# Recognizing a DinI family protein with a nanobody

The target, a DinI family protein from Enterobacterales, poses a problem of mixed chemistry. Its site sets aromatic and aliphatic side chains beside an acidic loop, so a binder must cover nonpolar surface while satisfying the polar groups it shields from water. All structures and binding effects described here are computed, not measured.

Target sequence: MRVEVLFDKQAKVSQPVMAALANELQKKISPQFPNARFRVASSSSTLLQVTGTKDETEYQSIQSIIQEIWEDDSWVPVN

Starting nanobody: QVQLVESGGGVVQPGRSLRLSCAASGFSSSVLLMGWYRQAPGKQRELVASITSRTGRTYYADSVKGRFTISRDNSKNTMYLQMNSLKPEDTAVYYCAKFGFGRDPPHHLVWGQGTQVTVSS

Predicted structure:
Amino acid sequence: MRVEVLFDKQAKVSQPVMAALANELQKKISPQFPNARFRVASSSSTLLQVTGTKDETEYQSIQSIIQEIWEDDSWVPVN
Amino acid sequence: QVQLVESGGGVVQPGRSLRLSCAASGFSSSVLLMGWYRQAPGKQRELVASITSRTGRTYYADSVKGRFTISRDNSKNTMYLQMNSLKPEDTAVYYCAKFGFGRDPPHHLVWGQGTQVTVSS
């Protein structure tokens, strides 16, 4: 299973923020899904993609965890 | 659809202050960050300041840190940029933006129309 989050380059999201998101994804997802792979990077557009899940229930579970990460933004570093 | 409208730009002398406002309207999606960006003629758009949607964590570009303050008023669905000690190099079009992920399209970067700030004698 793979989770990929791409930030639009025009948002100018810093590397510390992207690293913090990768860590938060691992923290929240890897306990239940230890073989999950994560990629967080900048790209020409925004992408959130979850692939390689075994069924729709697993897909929806991952999407719900990710939604909670968006809604609790305490993991975002300050400068 | 989220719509963003900037206001508060103008022409001011160096050392003066301006306050920019960004009013948001429309349907909401999950928003991670809101921010102010600027673009001077012949230059790339740069992030000036950002604030997280729920907890209010802030970021400032080095060139504005200590002079500019980002804030928000959730009761008015409005974000602000207080710009103090303005310099000629702050001259640019200022844009507000929201960025986030959600299940409803679009979960992406949304821009306002921009407001001109000119700092000159």

Residues are numbered sequentially along each chain, not by an antibody scheme. At the start, the nanobody's second binding loop, CDR2, lies along target residues Glu71 to Asn79. In its third, CDR3, Phe101 covers a largely nonpolar patch of target Val5, Phe7, Thr46, Leu48 and Trp70. Each round modifies the baseline, the best design so far.

## Round 1: S30T and L109D

With S30T and L109D, predicted binding is reduced, and the baseline stands. Binder Ser30 only grazes target Gln67, whereas binder Leu109 rests against target Asp8, Gln10 and Ala11. A carboxylate near Asp8 could be repelled, but the variant cannot be placed reliably enough to tell.

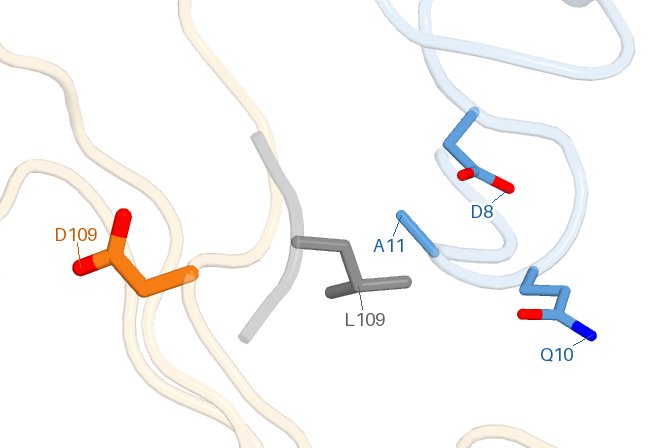
L109D on the earlier pose, with the old side chain gray, the new one orange, and target Asp8, Gln10 and Ala11 blue. Each close-up shows one of several predicted models, with close polar atoms joined by dashes; the text follows the consensus of the predictions, so the two can differ.

## Round 2: F101Y, R103Y and L109A

The variant carrying F101Y, R103Y and L109A scores below the baseline and is dropped. It adds a hydroxyl to the ring covering the nonpolar patch, removes the arginine that hydrogen-bonds to target Ser64, and shortens binder Leu109. Its geometry is uncertain, and any of these could contribute.

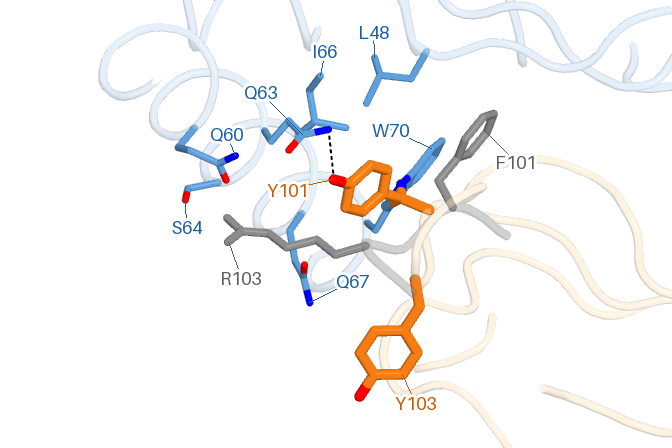
F101Y and R103Y with target Leu48, Ser64 and Trp70.

## Round 3: L32R, Y59N and H107T

L32R, Y59N and H107T make the modelled interaction much weaker and are discarded. Binder Leu32, Tyr59 and His107 originally meet target Trp75, Asn79 and, marginally, Thr46, respectively. Burying a charge beside Trp75 may be costly, though no dependable structure emerges.

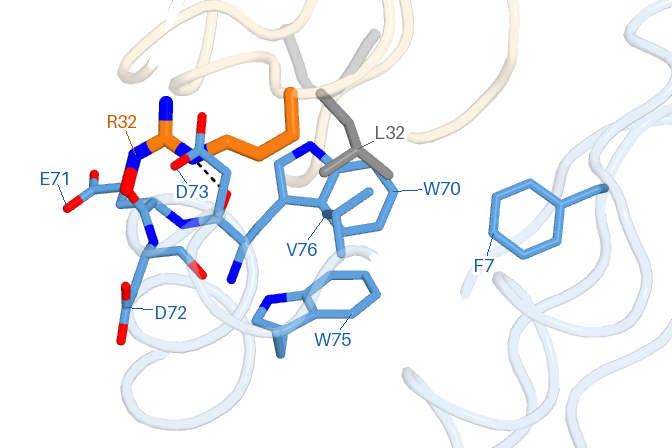
L32R with target Trp70, Asp73 and Trp75.

## Round 4: S53G, R57Y and L109I

Predicted affinity decreases sharply with S53G, R57Y and L109I, so none is kept. Binder Arg57 lies along target Ser74, Val76 and Val78 and hydrogen-bonds to the Val76 backbone. A rigid tyrosine may not reproduce that flexible reach, but the new contacts are unresolved.

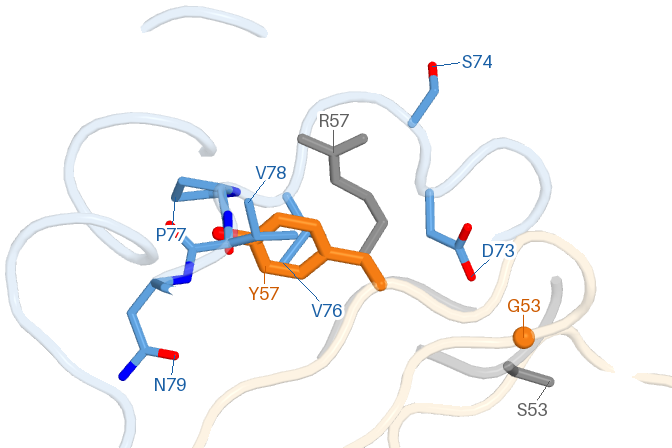
R57Y and S53G on the earlier pose, with target Asp73, Ser74, Val76 and Val78.

## Round 5: G100L, F101Y and R103Y

With G100L, F101Y and R103Y, predicted binding is improved, giving a new baseline. The nanobody shifts: its Tyr101 meets target Trp70 and Glu71, while its His107 takes over the nonpolar patch. Binder Leu32 and Leu33 gain contact with target Val76, although binder Tyr37 loses target Ala11.

Both tyrosines also appear in round 2, so the difference lies in adding Leu100, retaining Leu109, or both. Neither Leu100 nor Tyr103 touches the target consistently, which suggests that any effect they have comes through loop shape.

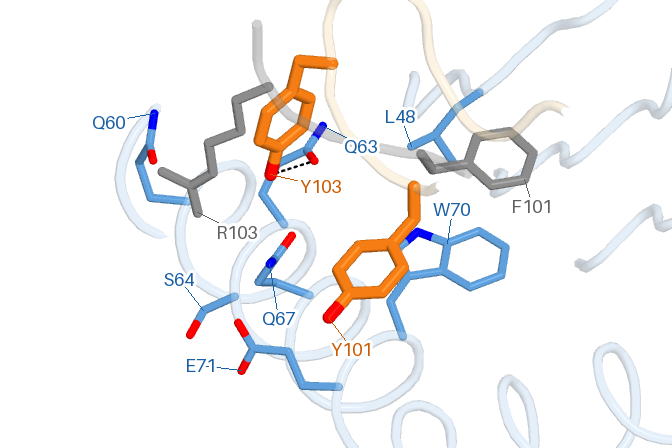
F101Y and R103Y with target Ser64, Trp70 and Glu71.

## Round 6: R54N, Y59F and F99L

The R54N, Y59F and F99L variant is predicted to bind far more weakly and is set aside. Binder Arg54's salt bridge to target Asp72 disappears, and the nanobody docks differently. Its residue 59 moves from target Val78 and Asn79 to Gln60, Gln63 and Ser64, while its Leu99 keeps target Trp70 but loses Phe7 and Val13.

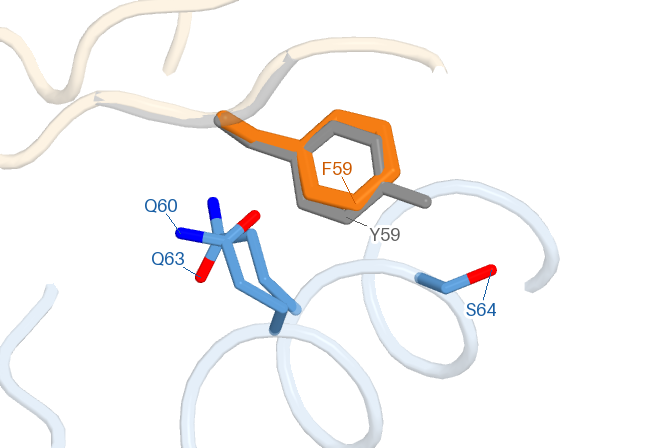
Y59F with target Gln60, Gln63 and Ser64, the old binder laid onto the new pose.

## Round 7: S30T, D104S and H107V

S30T, D104S and H107V together score far below the baseline, which is retained. Of the binder residues replaced, only His107 has steady contacts, covering the nonpolar patch and hydrogen-bonding to the backbone of target Leu6. Without a reliable model of the variant, the cause remains open.

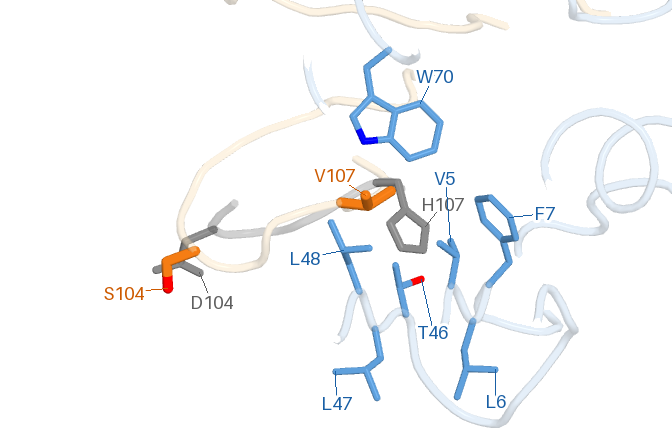
H107V and D104S with target Val5, Leu6, Phe7 and Trp70.

## Round 8: T55Y, T58E and H107Q

Predicted binding is greatly reduced by T55Y, T58E and H107Q, and the baseline holds. Binder Thr55 hydrogen-bonds to target Asp73 through both backbone and side chain. Tyrosine may crowd that fit, and binder Glu58 adds charge near an acidic loop, but the variant's placement is unclear.

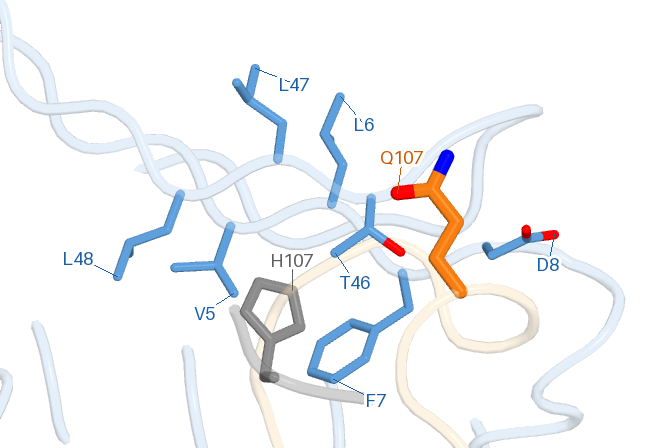
H107Q on the earlier pose, with target Val5, Leu6, Phe7 and Leu48.

## Round 9: S30T, H107V and L109D

S30T, H107V and L109D make the modelled interaction stronger and are carried forward. Binder Thr30 gains contact with target Trp70 and Glu71, and binder Val107 finds nonpolar partners in target Leu47, Leu48 and Trp70. Binder Asp109 trades packing against target Ala11 for a hydrogen bond to Thr46, despite the nearby like charge of target Asp8.

Each replacement has already appeared in a lower-scoring variant, in round 1 or 7, so its value seems to depend on the accompanying residues.

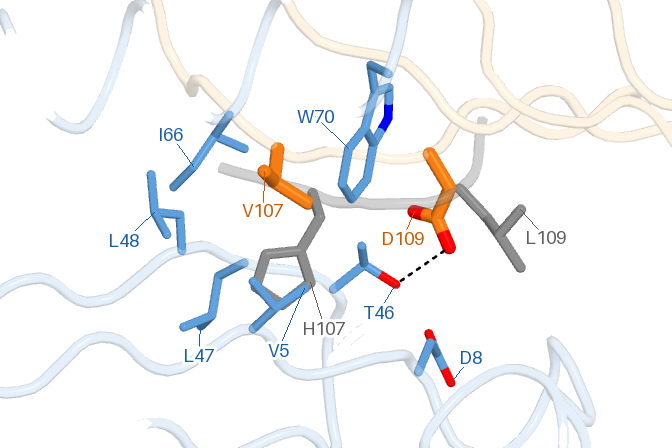
H107V and L109D with target Asp8, Thr46, Leu48 and Trp70, the old binder laid onto the new pose.

## Round 10: T30I, T55V and Y59R

With T30I, T55V and Y59R, predicted affinity decreases steeply, and the baseline stays. Valine matches the shape of binder Thr55 but lacks the hydroxyl that bonds to target Asp73. That loss is a plausible cause, though it is not isolated and no trustworthy pose results.

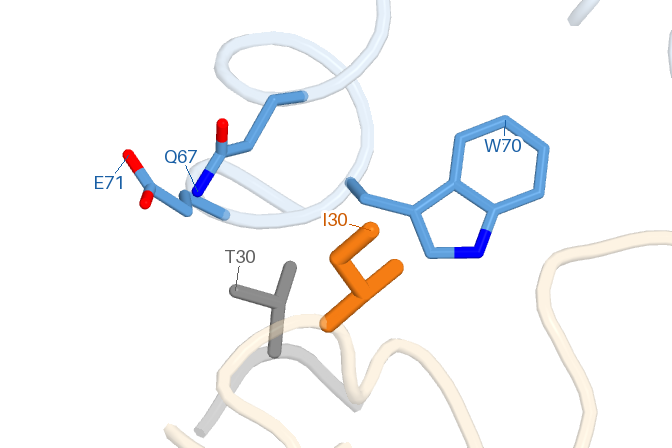
T30I on the earlier pose, with target Gln67, Trp70 and Glu71.

## Round 11: T52L and R57Q

The pair T52L and R57Q scores far below the baseline and is rejected. Binder Thr52 sits against target Asp73 and Val76, where leucine may be too bulky. Glutamine may also fall short of the Val76 backbone that binder Arg57 reaches. The modelled complex is too uncertain to confirm either idea.

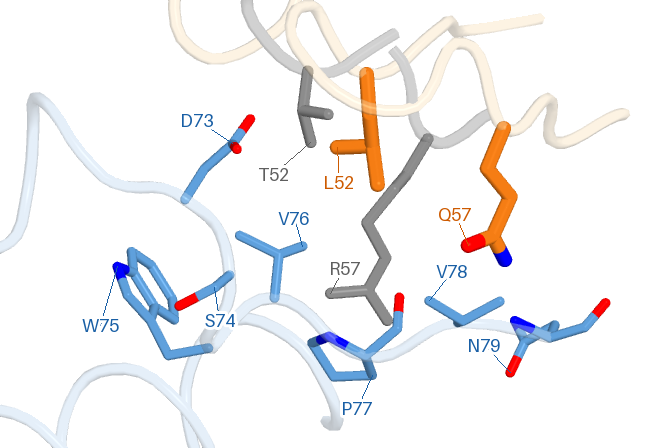
R57Q and T52L with target Asp73, Val76 and Val78.

## Round 12: S53G and P105E

The S53G and P105E variant is predicted to bind more tightly and becomes the baseline. Binder Gly53 keeps its backbone hydrogen bond to target Asp73, which needs no side chain, and binder residue 105 still has no steady partner. The gain may be indirect: binder Leu32 regains target Val76, and binder Arg57 bonds to the Asp73 backbone.

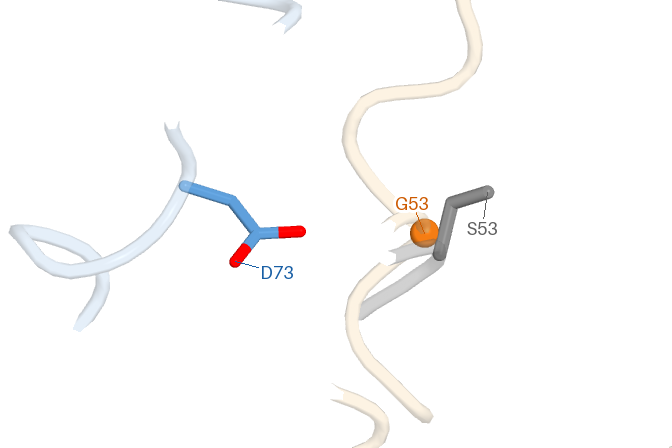
S53G with target Asp73.

## Round 13: G102S and H108T

With G102S and H108T, the modelled interaction gets much weaker, leaving the baseline in place. Binder Gly102 has no steady contact, and binder His108 only brushes target Thr46. The variant has no dependable pose, and contacts do not explain the drop.

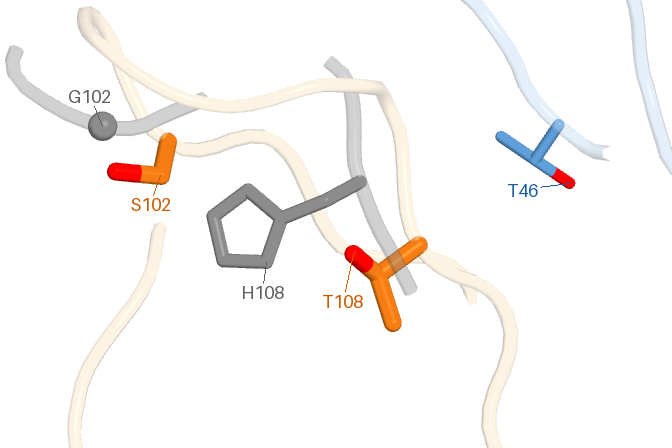
H108T and G102S with target Thr46.

## Round 14: P106G and H108T

Predicted affinity increases with P106G and H108T, and both are kept. Binder Gly106 gives up most of proline's contact with target Leu48, while binder Thr108 still only skims target Thr46. Elsewhere, binder Thr30 and the Tyr103 backbone gain hydrogen bonds to target Gln67 and Gln63, respectively, perhaps because glycine lets CDR3 settle differently. Since H108T is shared with round 13, G102S is the likelier liability there.

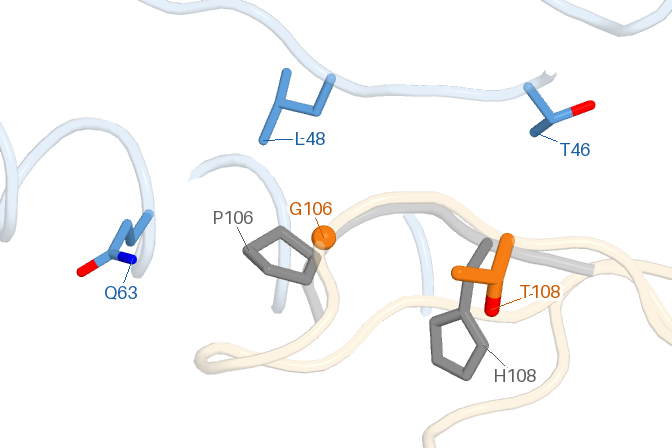
P106G and H108T with target Thr46, Leu48 and Gln63.

## Round 15: V31Y, Y101Q and T108I

V31Y, Y101Q and T108I greatly reduce predicted binding and are not retained. Binder Tyr101 spans target Ile66, Gln67 and Trp70 and hydrogen-bonds to the Gln63 backbone, whereas glutamine engages only Trp70. The nanobody shifts, and its Thr30 loses target Gln67 and Trp70. The missing ring may matter most, as binder residues 31 and 108 make little contact in either design.

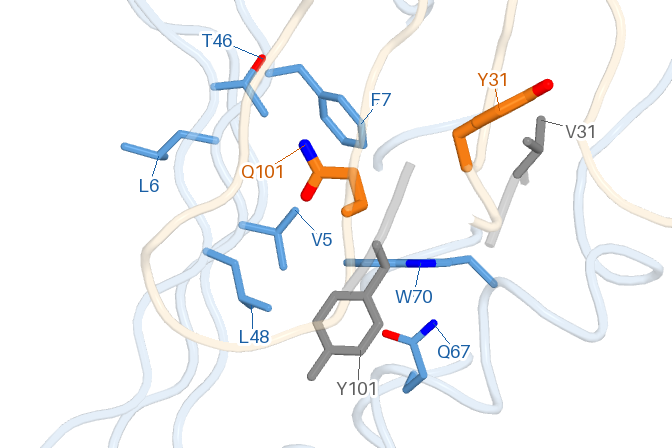
Y101Q and V31Y with target Phe7, Leu48, Gln67 and Trp70.

## Round 16: T55S and F99L

With T55S and F99L, the nanobody is predicted to bind more weakly, so the baseline remains. Binder Ser55 preserves the hydrogen bonds to target Asp73 but loses threonine's packing. Binder Leu99 touches target Phe7 without reaching Ala11 and Val13 as phenylalanine does. Both smaller side chains appear to leave surface uncovered.

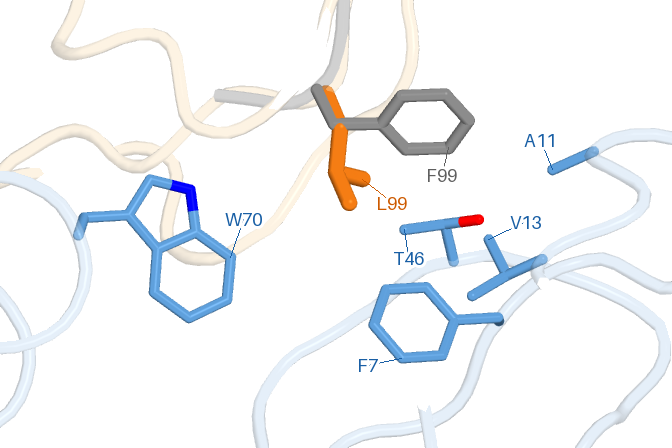
F99L with target Phe7, Ala11 and Val13.

## Round 17: F99I, Y103L and D109A

The combination of F99I, Y103L and D109A scores below the baseline and is not adopted. Binder Ile99, like leucine, misses target Ala11 and Val13. Binder Leu103 and Ala109 cannot make the side-chain hydrogen bonds to target Ser64 and Thr46, respectively, so both packing and polar losses may contribute.

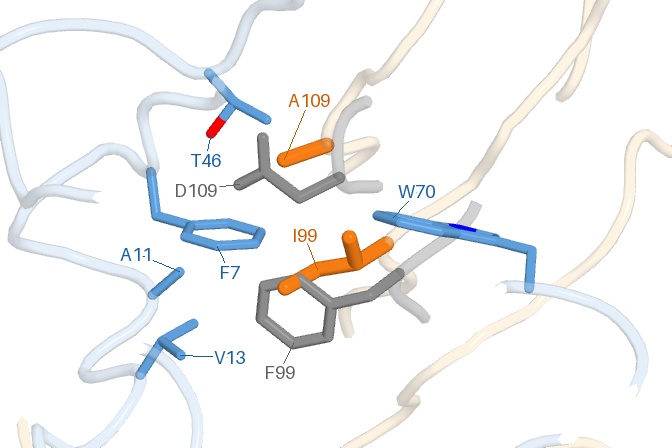
F99I and D109A with target Phe7, Ala11, Val13 and Thr46.

## What the target asks of a binder

The best design comes from round 14 and is predicted to bind far more tightly than the start, with a confidently modelled interface. It carries S30T, S53G, G100L, F101Y, R103Y, P105E, P106G, H107V, H108T and L109D.

Final nanobody: QVQLVESGGGVVQPGRSLRLSCAASGFSSTVLLMGWYRQAPGKQRELVASITGRTGRTYYADSVKGRFTISRDNSKNTMYLQMNSLKPEDTAVYYCAKFLYGYDEGVTDVWGQGTQVTVSS

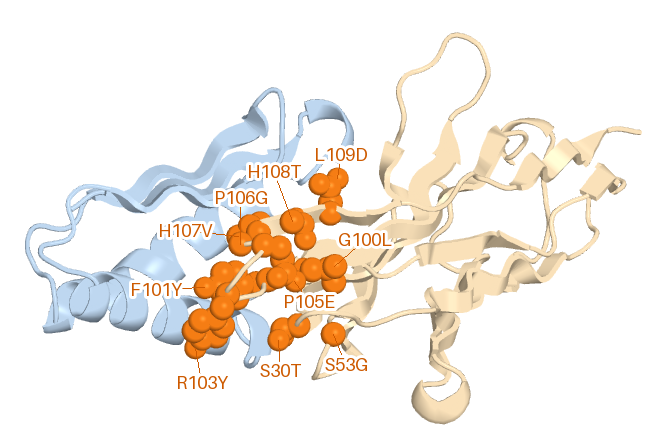
The final complex, with the target pale blue, the binder pale orange, and side chains that differ from the start as orange spheres.

At the target's acidic loop, the predictions favor compact hydrogen-bonding residues together with arginines. The binder backbone from 53 to 55 and the Thr55 hydroxyl hold target Asp73, with binder Thr52 packed alongside. Binder Arg54 pairs with target Asp72, and binder Arg57 bonds to the loop's backbone.

Around target Phe7, Leu48, Trp70 and Trp75, they favor aromatic rings at binder positions 99 and 101 and aliphatic side chains at 32 and 107. Binder Thr30, Tyr103 and Asp109 supply hydrogen bonds to target Gln67, Ser64 and Thr46, respectively.

The predictions disfavor variants that enlarge binder residues 52 or 55, remove the CDR2 arginines, put a charge at 32, replace Gly102, or lose the rings at 99 or 101. Because the replacements come in groups, these preferences are inferences, and a residue that fares poorly in one combination may suit another.